Side-chain changes in a minibinder against a bacterial HD domain-containing protein

A methionine lies among the leucines and threonines of a largely helical surface on this bacterial HD domain-containing protein, the target of a 74-residue minibinder. All structures and binding outcomes here were computed, and none was checked by experiment.

Target sequence: MVATRQSHQHDKAGDFFSRVESLDLSQEKISLLNKAQQLCQTCNNSERQNTAIEMVEILVELNLDADSLATAYLTPYYLNDLVSIDAVEEHLGNHVAVLLTGVSQMA

Starting binder: MDRELVESFRKIAEFIIKAADRVADADIDPEELYDYLSSEIDEDLKESFEFFPVIFRNIVRNLLEELRRRRRRR

Folding the sequences together gives this model.
Amino acid sequence: MVATRQSHQHDKAGDFFSRVESLDLSQEKISLLNKAQQLCQTCNNSERQNTAIEMVEILVELNLDADSLATAYLTPYYLNDLVSIDAVEEHLGNHVAVLLTGVSQMA
Amino acid sequence: MDRELVESFRKIAEFIIKAADRVADADIDPEELYDYLSSEIDEDLKESFEFFPVIFRNIVRNLLEELRRRRRRR
């Protein structure tokens, strides 16, 4: 087995991909979640990524759309100023950016 | 801190599911349901619920539409 072992610290990327795969999601949802993960990949904080995945797992039980799942993933990063709303709009679209903006406005 | 976010979010989601299931046959629109939930939710969850107003309004709308689709009759 060879491979493209792109992650030398298999614990982070493996957790995301294996946990998302176990949710049995449509390709649209998987594709958007992958974009959200890539946007936050430089943060390299396993606790925050675990939180982000748990937020997604909660919303999967509600059978919600891809934009809501991506917003759930991005919430712990956005609240900690680790991702900008401009980057979110550029890579994930305006609807995700609007959902995230609503997350911060009541603070 | 992040753990508190997840726990509040899960409790709010469970609360929304129970309320939506009770009113799926009623003629209530998603904004009326959201306002009702905001008035009925436990005080300790209310700040979190209102902190995420756009996503929870979206959740309420999608869930109510899905439950009504499943209960369609006649």
């Amino acid at each position: 087995m060879v491979a493209t072992r792109q992650s030398h610290q298999h614990d982070k990327a493996g957790d995301f991909f294996s946990r998302v795969e176990s949710l049995d999601l449509s390709q649209e949802k998987i594709s958007l979640l992958n974009k959200a993960q890539q946007l936050c990949q430089t943060c390299n904080n396993s606790e925050r990524q675990n939180t982000a995945i748990e937020m997604v797992e909660i919303l999967v039980e509600l059978n919600l759309d891809a934009d809501s799942l991506a917003t759930a993933y991005l919430t712990p990063y956005y609240l900690n100023d680790l991702v900008s709303i401009d980057a979110v709009e550029e890579h994930l679209g305006n609807h995700v950016a609007v959902l995230l903006t609503g997350v911060s406005q009541m603070a | 801190m992040d753990r508190e976010l997840v726990e509040s979010f899960r409790k709010i989601a469970e609360f929304i599911i129970k309320a939506a299931d009770r009113v799926a046959d009623a003629d209530i629109d998603p904004e009326e349901l959201y306002d009702y939930l905001s008035s009925e939710i436990d005080e300790d969850l209310k700040e979190s619920f209102e902190f995420f107003p756009v996503i929870f309004r979206n959740i309420v709308r999608n869930l109510l539409e899905e439950l009504r689709r499943r209960r369609r009759r006649r």

That methionine, target M55, initially met L5, V6 and F9 of the binder's first helix. The binder's fourth helix lay against target L59, L64, S68, T71 and L99, with binder F51 and F52 just ahead of it. Each step mutated the reference, meaning the best design so far, and was compared with it.

In step 1, predicted binding improved greatly after I55F. The isoleucine, in the binder's fourth helix, had rested on target T71, whereas the phenylalanine also reached target L59, S68 and A72. The larger, flat ring probably filled space the isoleucine had left open. Binder L5 and F9 also gained contact with target T75, and this design became the reference.

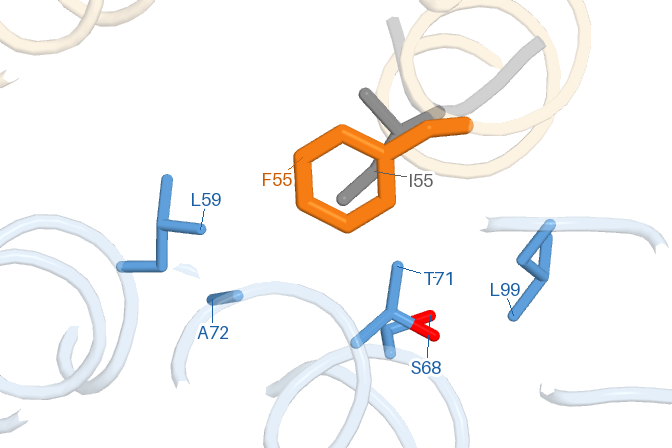
I55F with target L59, S68, T71, A72 and L99, showing the old side chain in gray, the new one in orange and target residues in blue. Only one of the repeated predictions is pictured each time, with dashes for its possible hydrogen bonds; a bond that most other predictions lack is treated as absent in the text.

When step 2 introduced I17T and R70E, modelled binding held steady. Shortening residue 17, in the first helix, left it only grazing target L62, and residue 70 had no lasting target contact with either charge. Neither mutation was kept.

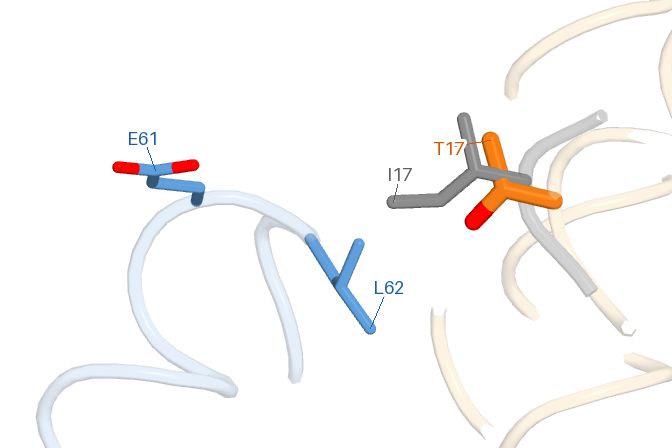
I17T beside target E61 and L62.

In step 3, V54I with N62P was severely detrimental to predicted binding. Binder V54 had lain against target V98, L99 and G102, and binder N62 had skimmed target L64, D65 and S68. The variant could not be placed reliably on the target and was dropped. Proline may have disrupted the fourth helix, although its effect was not separated from that of the larger isoleucine.

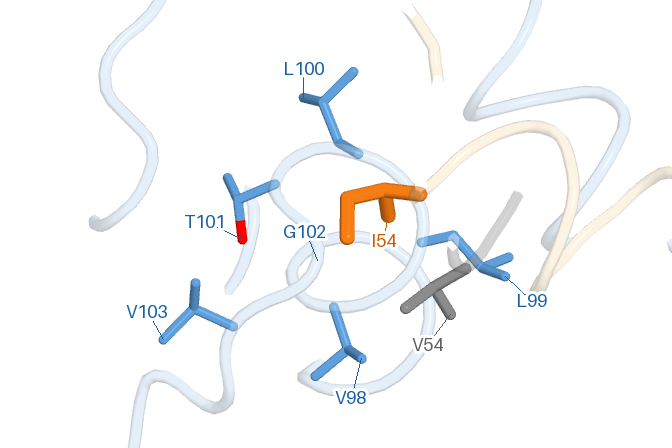
V54I, laid onto the earlier design's pose, near target V98, L99 and G102.

Computed binding deteriorated after F52H and E66D in step 4. The binder's loop residue F52 had covered target T75 and L79, but histidine only brushed T75. Residue 66 kept its hydrogen bond to target N63, so the smaller, more polar ring was the likelier cause. The reference was unchanged.

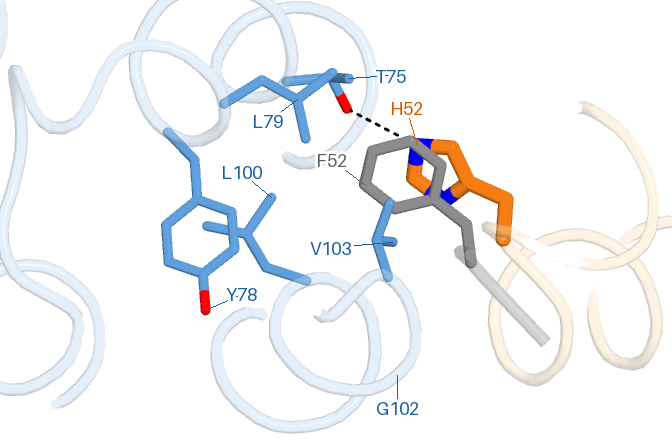
F52H among target T75, Y78, L79 and L100.

With E50R and N62Q in step 5, predicted binding improved. Binder residue 50 made no persistent contact in either form. Glutamine, one methylene longer than the asparagine it replaced, settled against target L64 and D65 and hydrogen-bonded to S68 and to both the side chain and backbone of D65. That extra reach plausibly explained the gain, though it was not tested alone. Both mutations were carried forward.

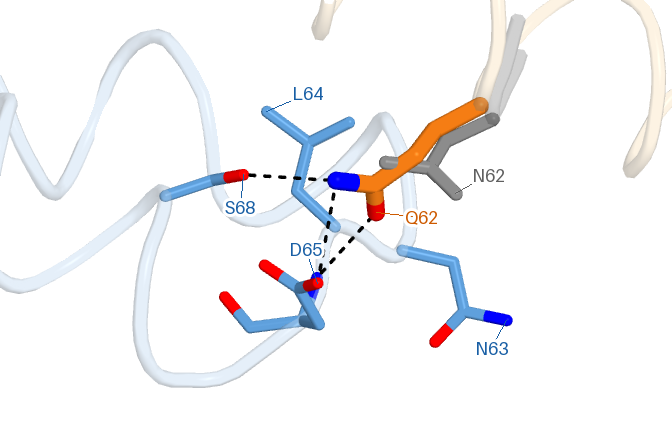
N62Q with target N63, L64, D65 and S68.

In step 6, N58E, L63V and E66N were together beneficial to modelled binding. In the fourth helix, V63 made firmer contact with target L62 than the leucine had, and N66 bonded to the backbone of target L62 and N63, where the glutamate had bonded to N63. Binder E58 stayed on target L99, but lost the asparagine's bond to S68 and brought a like charge near D65. No single mutation could be credited, and all three entered the reference.

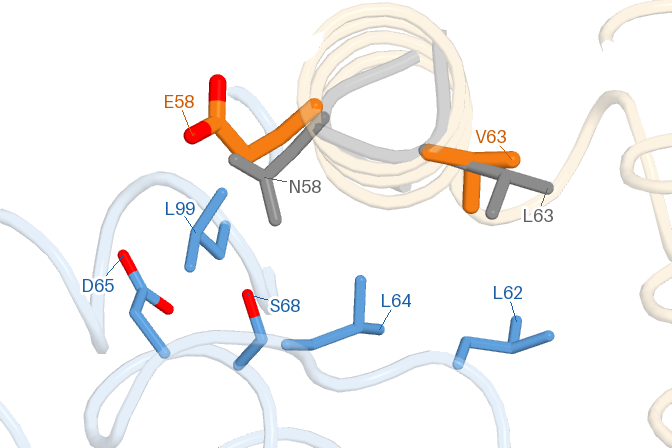
N58E and L63V near target L62, L64, D65, S68 and L99.

Predicted binding deteriorated sharply after E58M and I59Y in step 7. Methionine removed the like charge and still touched target L99, while tyrosine met the same target L59 and L64 as the isoleucine. However, binder V6, F51 and F52 lost contact with target M55, L79 and T75, respectively. The bulky ring may have unsettled the wider fit, and the pair was discarded.

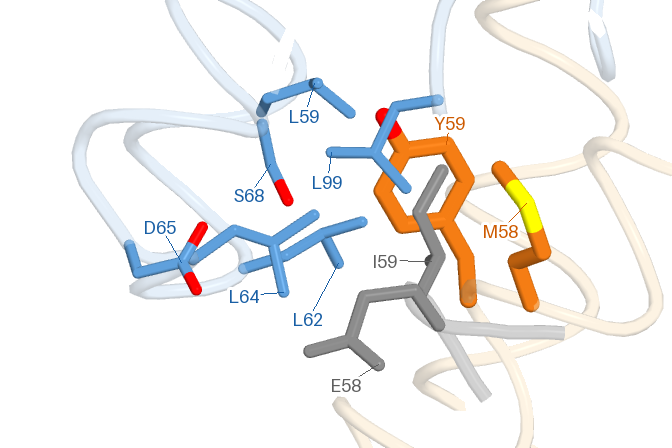
I59Y and E58M with target L59, L62, L64, D65 and L99.

When F51W and E58S were introduced in step 8, computed binding held steady. Tryptophan, in the third helix, lay on target L79 as phenylalanine had, and serine shed the like charge but scarcely reached target S68 or L99. Binder F52 gained target Y78 and L100, while binder Q62 lost a bond to D65. These changes may have offset one another, and neither mutation was retained.

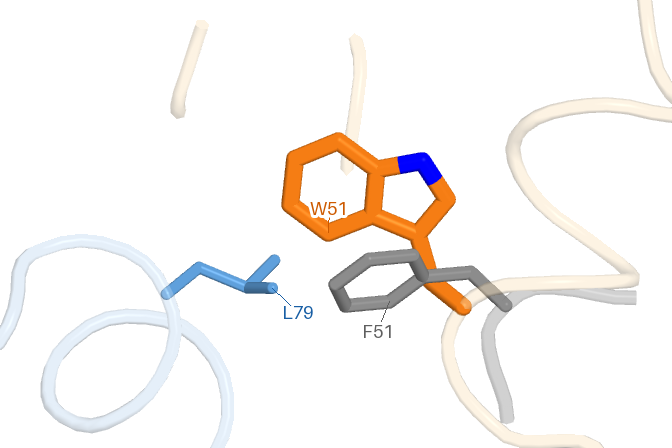
F51W beside target L79.

In step 9, F55E was strongly detrimental to predicted binding. The ring had sat among target L59, S68, T71, A72 and L99, while glutamate found no stable partner. The binder shifted, and its F52 left target T75 and L79. Burying a carboxylate in such a mostly nonpolar hollow would be costly, which probably explained the displacement. The reference kept F55.

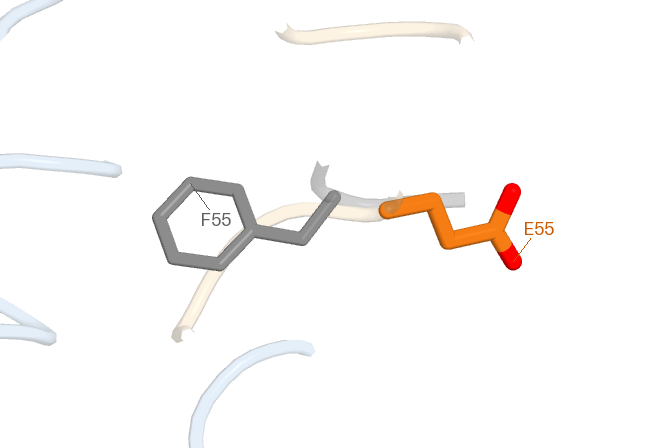
F55E, with the old binder laid onto the new pose and no target residue close enough to be drawn.

Modelled binding deteriorated greatly after F55I and Q62M in step 10. Isoleucine retained only target T71 from the ring's surroundings. Methionine still lay against target L64 and D65 but could not reproduce the amide's hydrogen bonds. The loss at binder position 55 mirrored step 1, though both mutations may have contributed, and neither was kept.

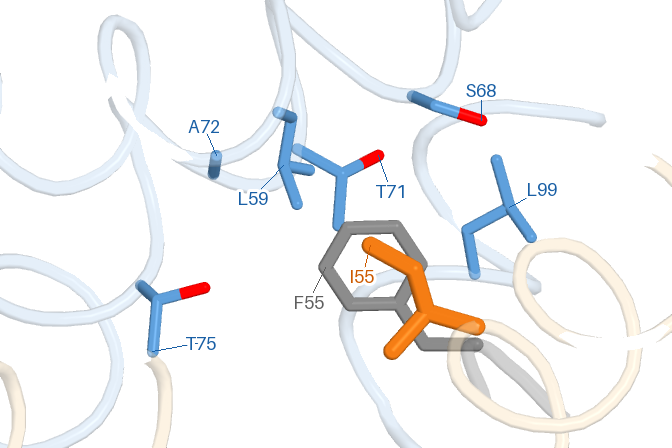
F55I with target L59, S68, T71, A72 and L99.

When step 11 introduced D2S, F55M and Q62Y, predicted binding declined steeply. Near the binder's N-terminus, serine traded a salt bridge with target R48 for hydrogen bonds to E47 and T51. Methionine reached target T71 and L99 but missed L59, S68 and A72. Tyrosine lay on target N63 and L64 without the glutamine's bonds, and binder N66 lost its bonds to the target backbone. With the blame impossible to apportion, all three were dropped.

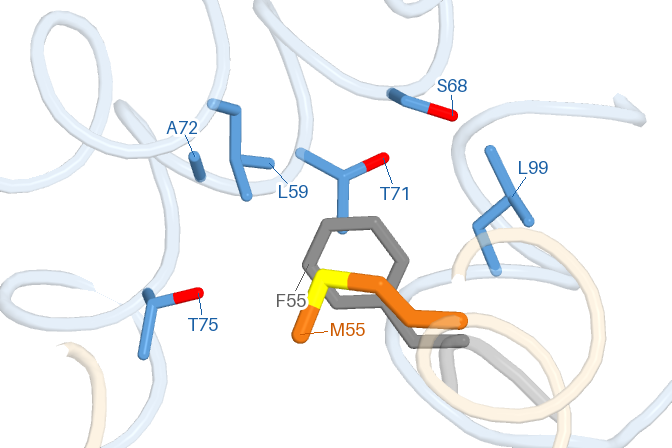
F55M with target L59, S68, T71, A72 and L99.

In step 12, I17A was neutral for computed binding. Alanine hardly reached target L62, which the isoleucine had covered. As with threonine earlier, giving up this contact cost little, suggesting that it was peripheral. The reference stood.

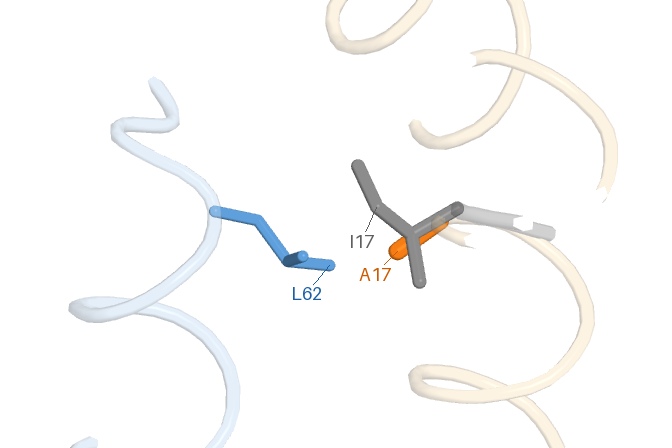
I17A beside target L62.

Predicted binding deteriorated after L5M, V54P and N66I in step 13. Methionine kept the leucine's contacts with target M55, P76 and L79 but lost T75. Proline stayed on target V98 and L99 but lost G102, and isoleucine touched target N63 without the asparagine's hydrogen bonds. Any of these losses could have mattered, and the set was discarded.

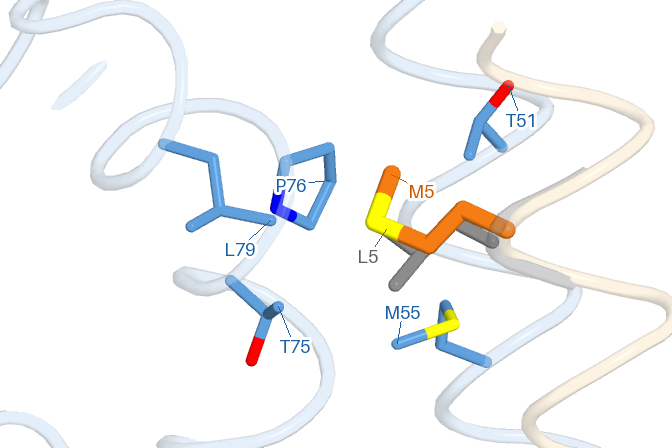
L5M with target M55, T75, P76 and L79.

With F52H and I59Y in step 14, modelled binding declined sharply. Histidine met target V103 in place of T75 and L79. Tyrosine again stayed on target L59 and L64 while contacts elsewhere disappeared, including binder V54 with target V98. The drop exceeded that in step 4, consistent with an added cost from the tyrosine, and neither mutation was kept.

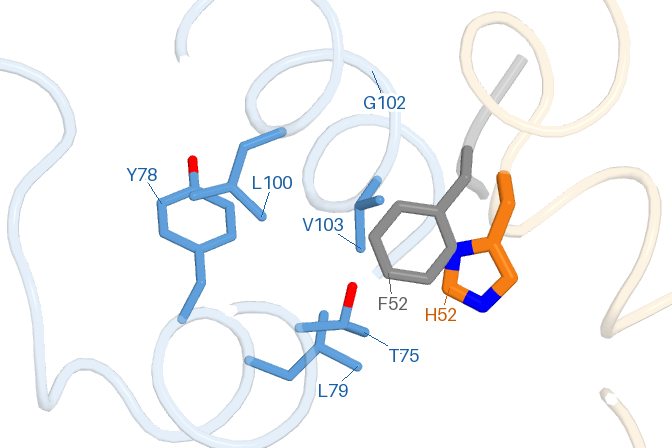
F52H near target T75, L79 and V103.

In step 15, D2V with V54P was detrimental to predicted binding. Valine remained on target T51 but gave up the salt bridge to R48, and proline retained only target G102, losing V98 and L99. Both designs with P54 had fared worse, suggesting that proline fitted this patch less well than valine, although it was never tested alone. The reference was unchanged.

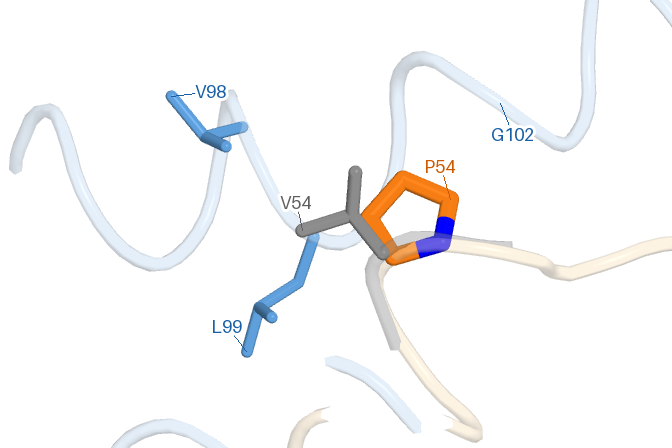
V54P with target V98, L99 and G102.

Computed binding remained comparable after L5F and I17M in step 16. Phenylalanine kept target M55 and L79 but lost T75 and P76, and methionine took over the isoleucine's contact with target L62. Gains elsewhere, including a hydrogen bond from binder D2 to target N80, may have compensated. Neither mutation was adopted.

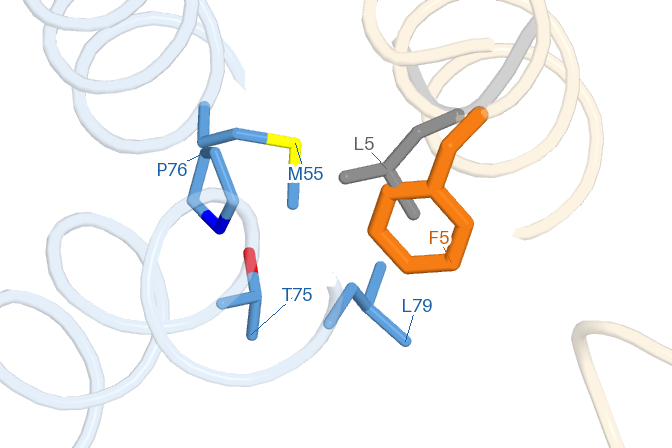
L5F with target M55, T75, P76 and L79.

When R10Y and I59W were introduced in step 17, predicted binding declined greatly. Tyrosine lay on target I58 as arginine had, and tryptophan stayed on target L59 and L64. Yet binder F51 and F52 both left target L79, and F52 also left T75. This echoed the tyrosine variants at binder position 59 and suggested limited room there. The pair was dropped.

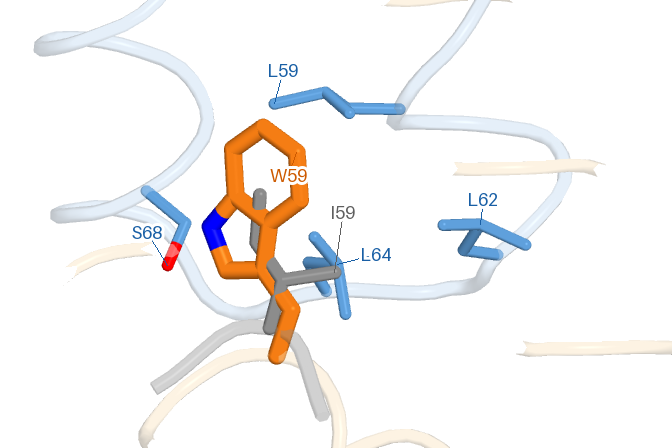
I59W with target L59, L62, L64 and S68.

In step 18, E14K with N66I was neutral for modelled binding. Binder residue 14 had no regular target partner before or after. Isoleucine replaced the bonds to the backbone of target L62 and N63 with simple contact against N63, so those bonds appeared dispensable. The reference stood.

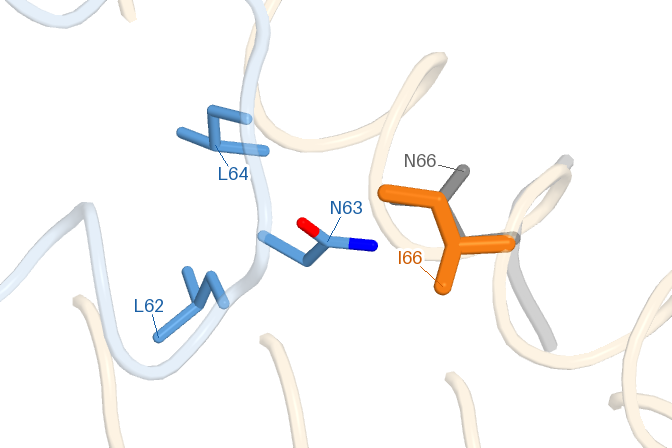
N66I beside target L62, N63 and L64.

Predicted binding improved after L5E and I17K in step 19. Glutamate gave up the leucine's contacts with target M55, T75, P76 and L79, but binder M1 moved onto target T51, M55 and P76, while binder D2 lost its salt bridge. Lysine still touched target L62, presumably through its aliphatic stem. The rearranged N-terminus may have supplied the gain, though the mutations were not separated. Both were kept.

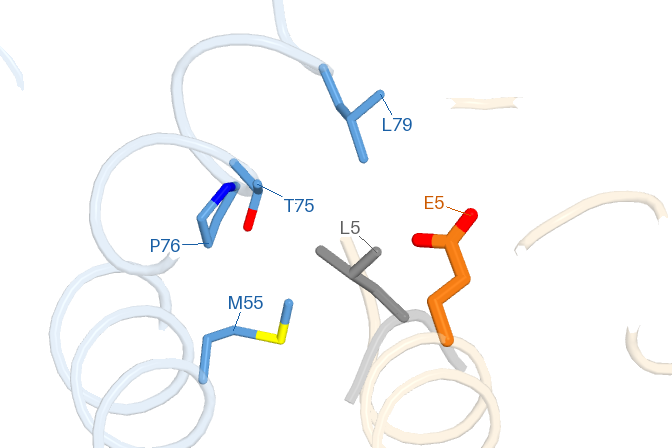
L5E with target M55, T75, P76 and L79.

The step 19 design was the best overall, with a confidently modelled interface and far better predicted binding than the start. It carried L5E, I17K, E50R, I55F, N58E, N62Q, L63V and E66N.

Final binder: MDREEVESFRKIAEFIKKAADRVADADIDPEELYDYLSSEIDEDLKESFRFFPVFFREIVRQVLENLRRRRRRR

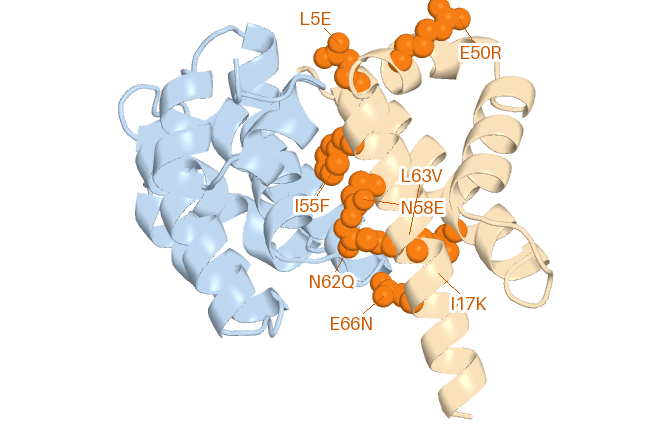
The whole final complex, with the target in pale blue, the binder in pale orange and side chains that differ from the start as orange spheres.

Above all, the predictions favored phenylalanine at binder position 55, filling the hollow formed by target L59, S68, T71, A72 and L99. With less certainty, since these mutations came in groups, they favored phenylalanine at 52 over target T75 and L79, valine at 54 against V98, L99 and G102, isoleucine at 59 against L59 and L64, and glutamine at 62 bonding to D65 and S68. Target M55 stayed under nonpolar side chains, finally binder M1, V6 and F9, while binder positions 17 and 66 tolerated varied chemistry. The predictions argued against a negative charge or an aliphatic side chain at binder position 55, histidine at 52, large aromatics at 59, and proline at 54 or 62.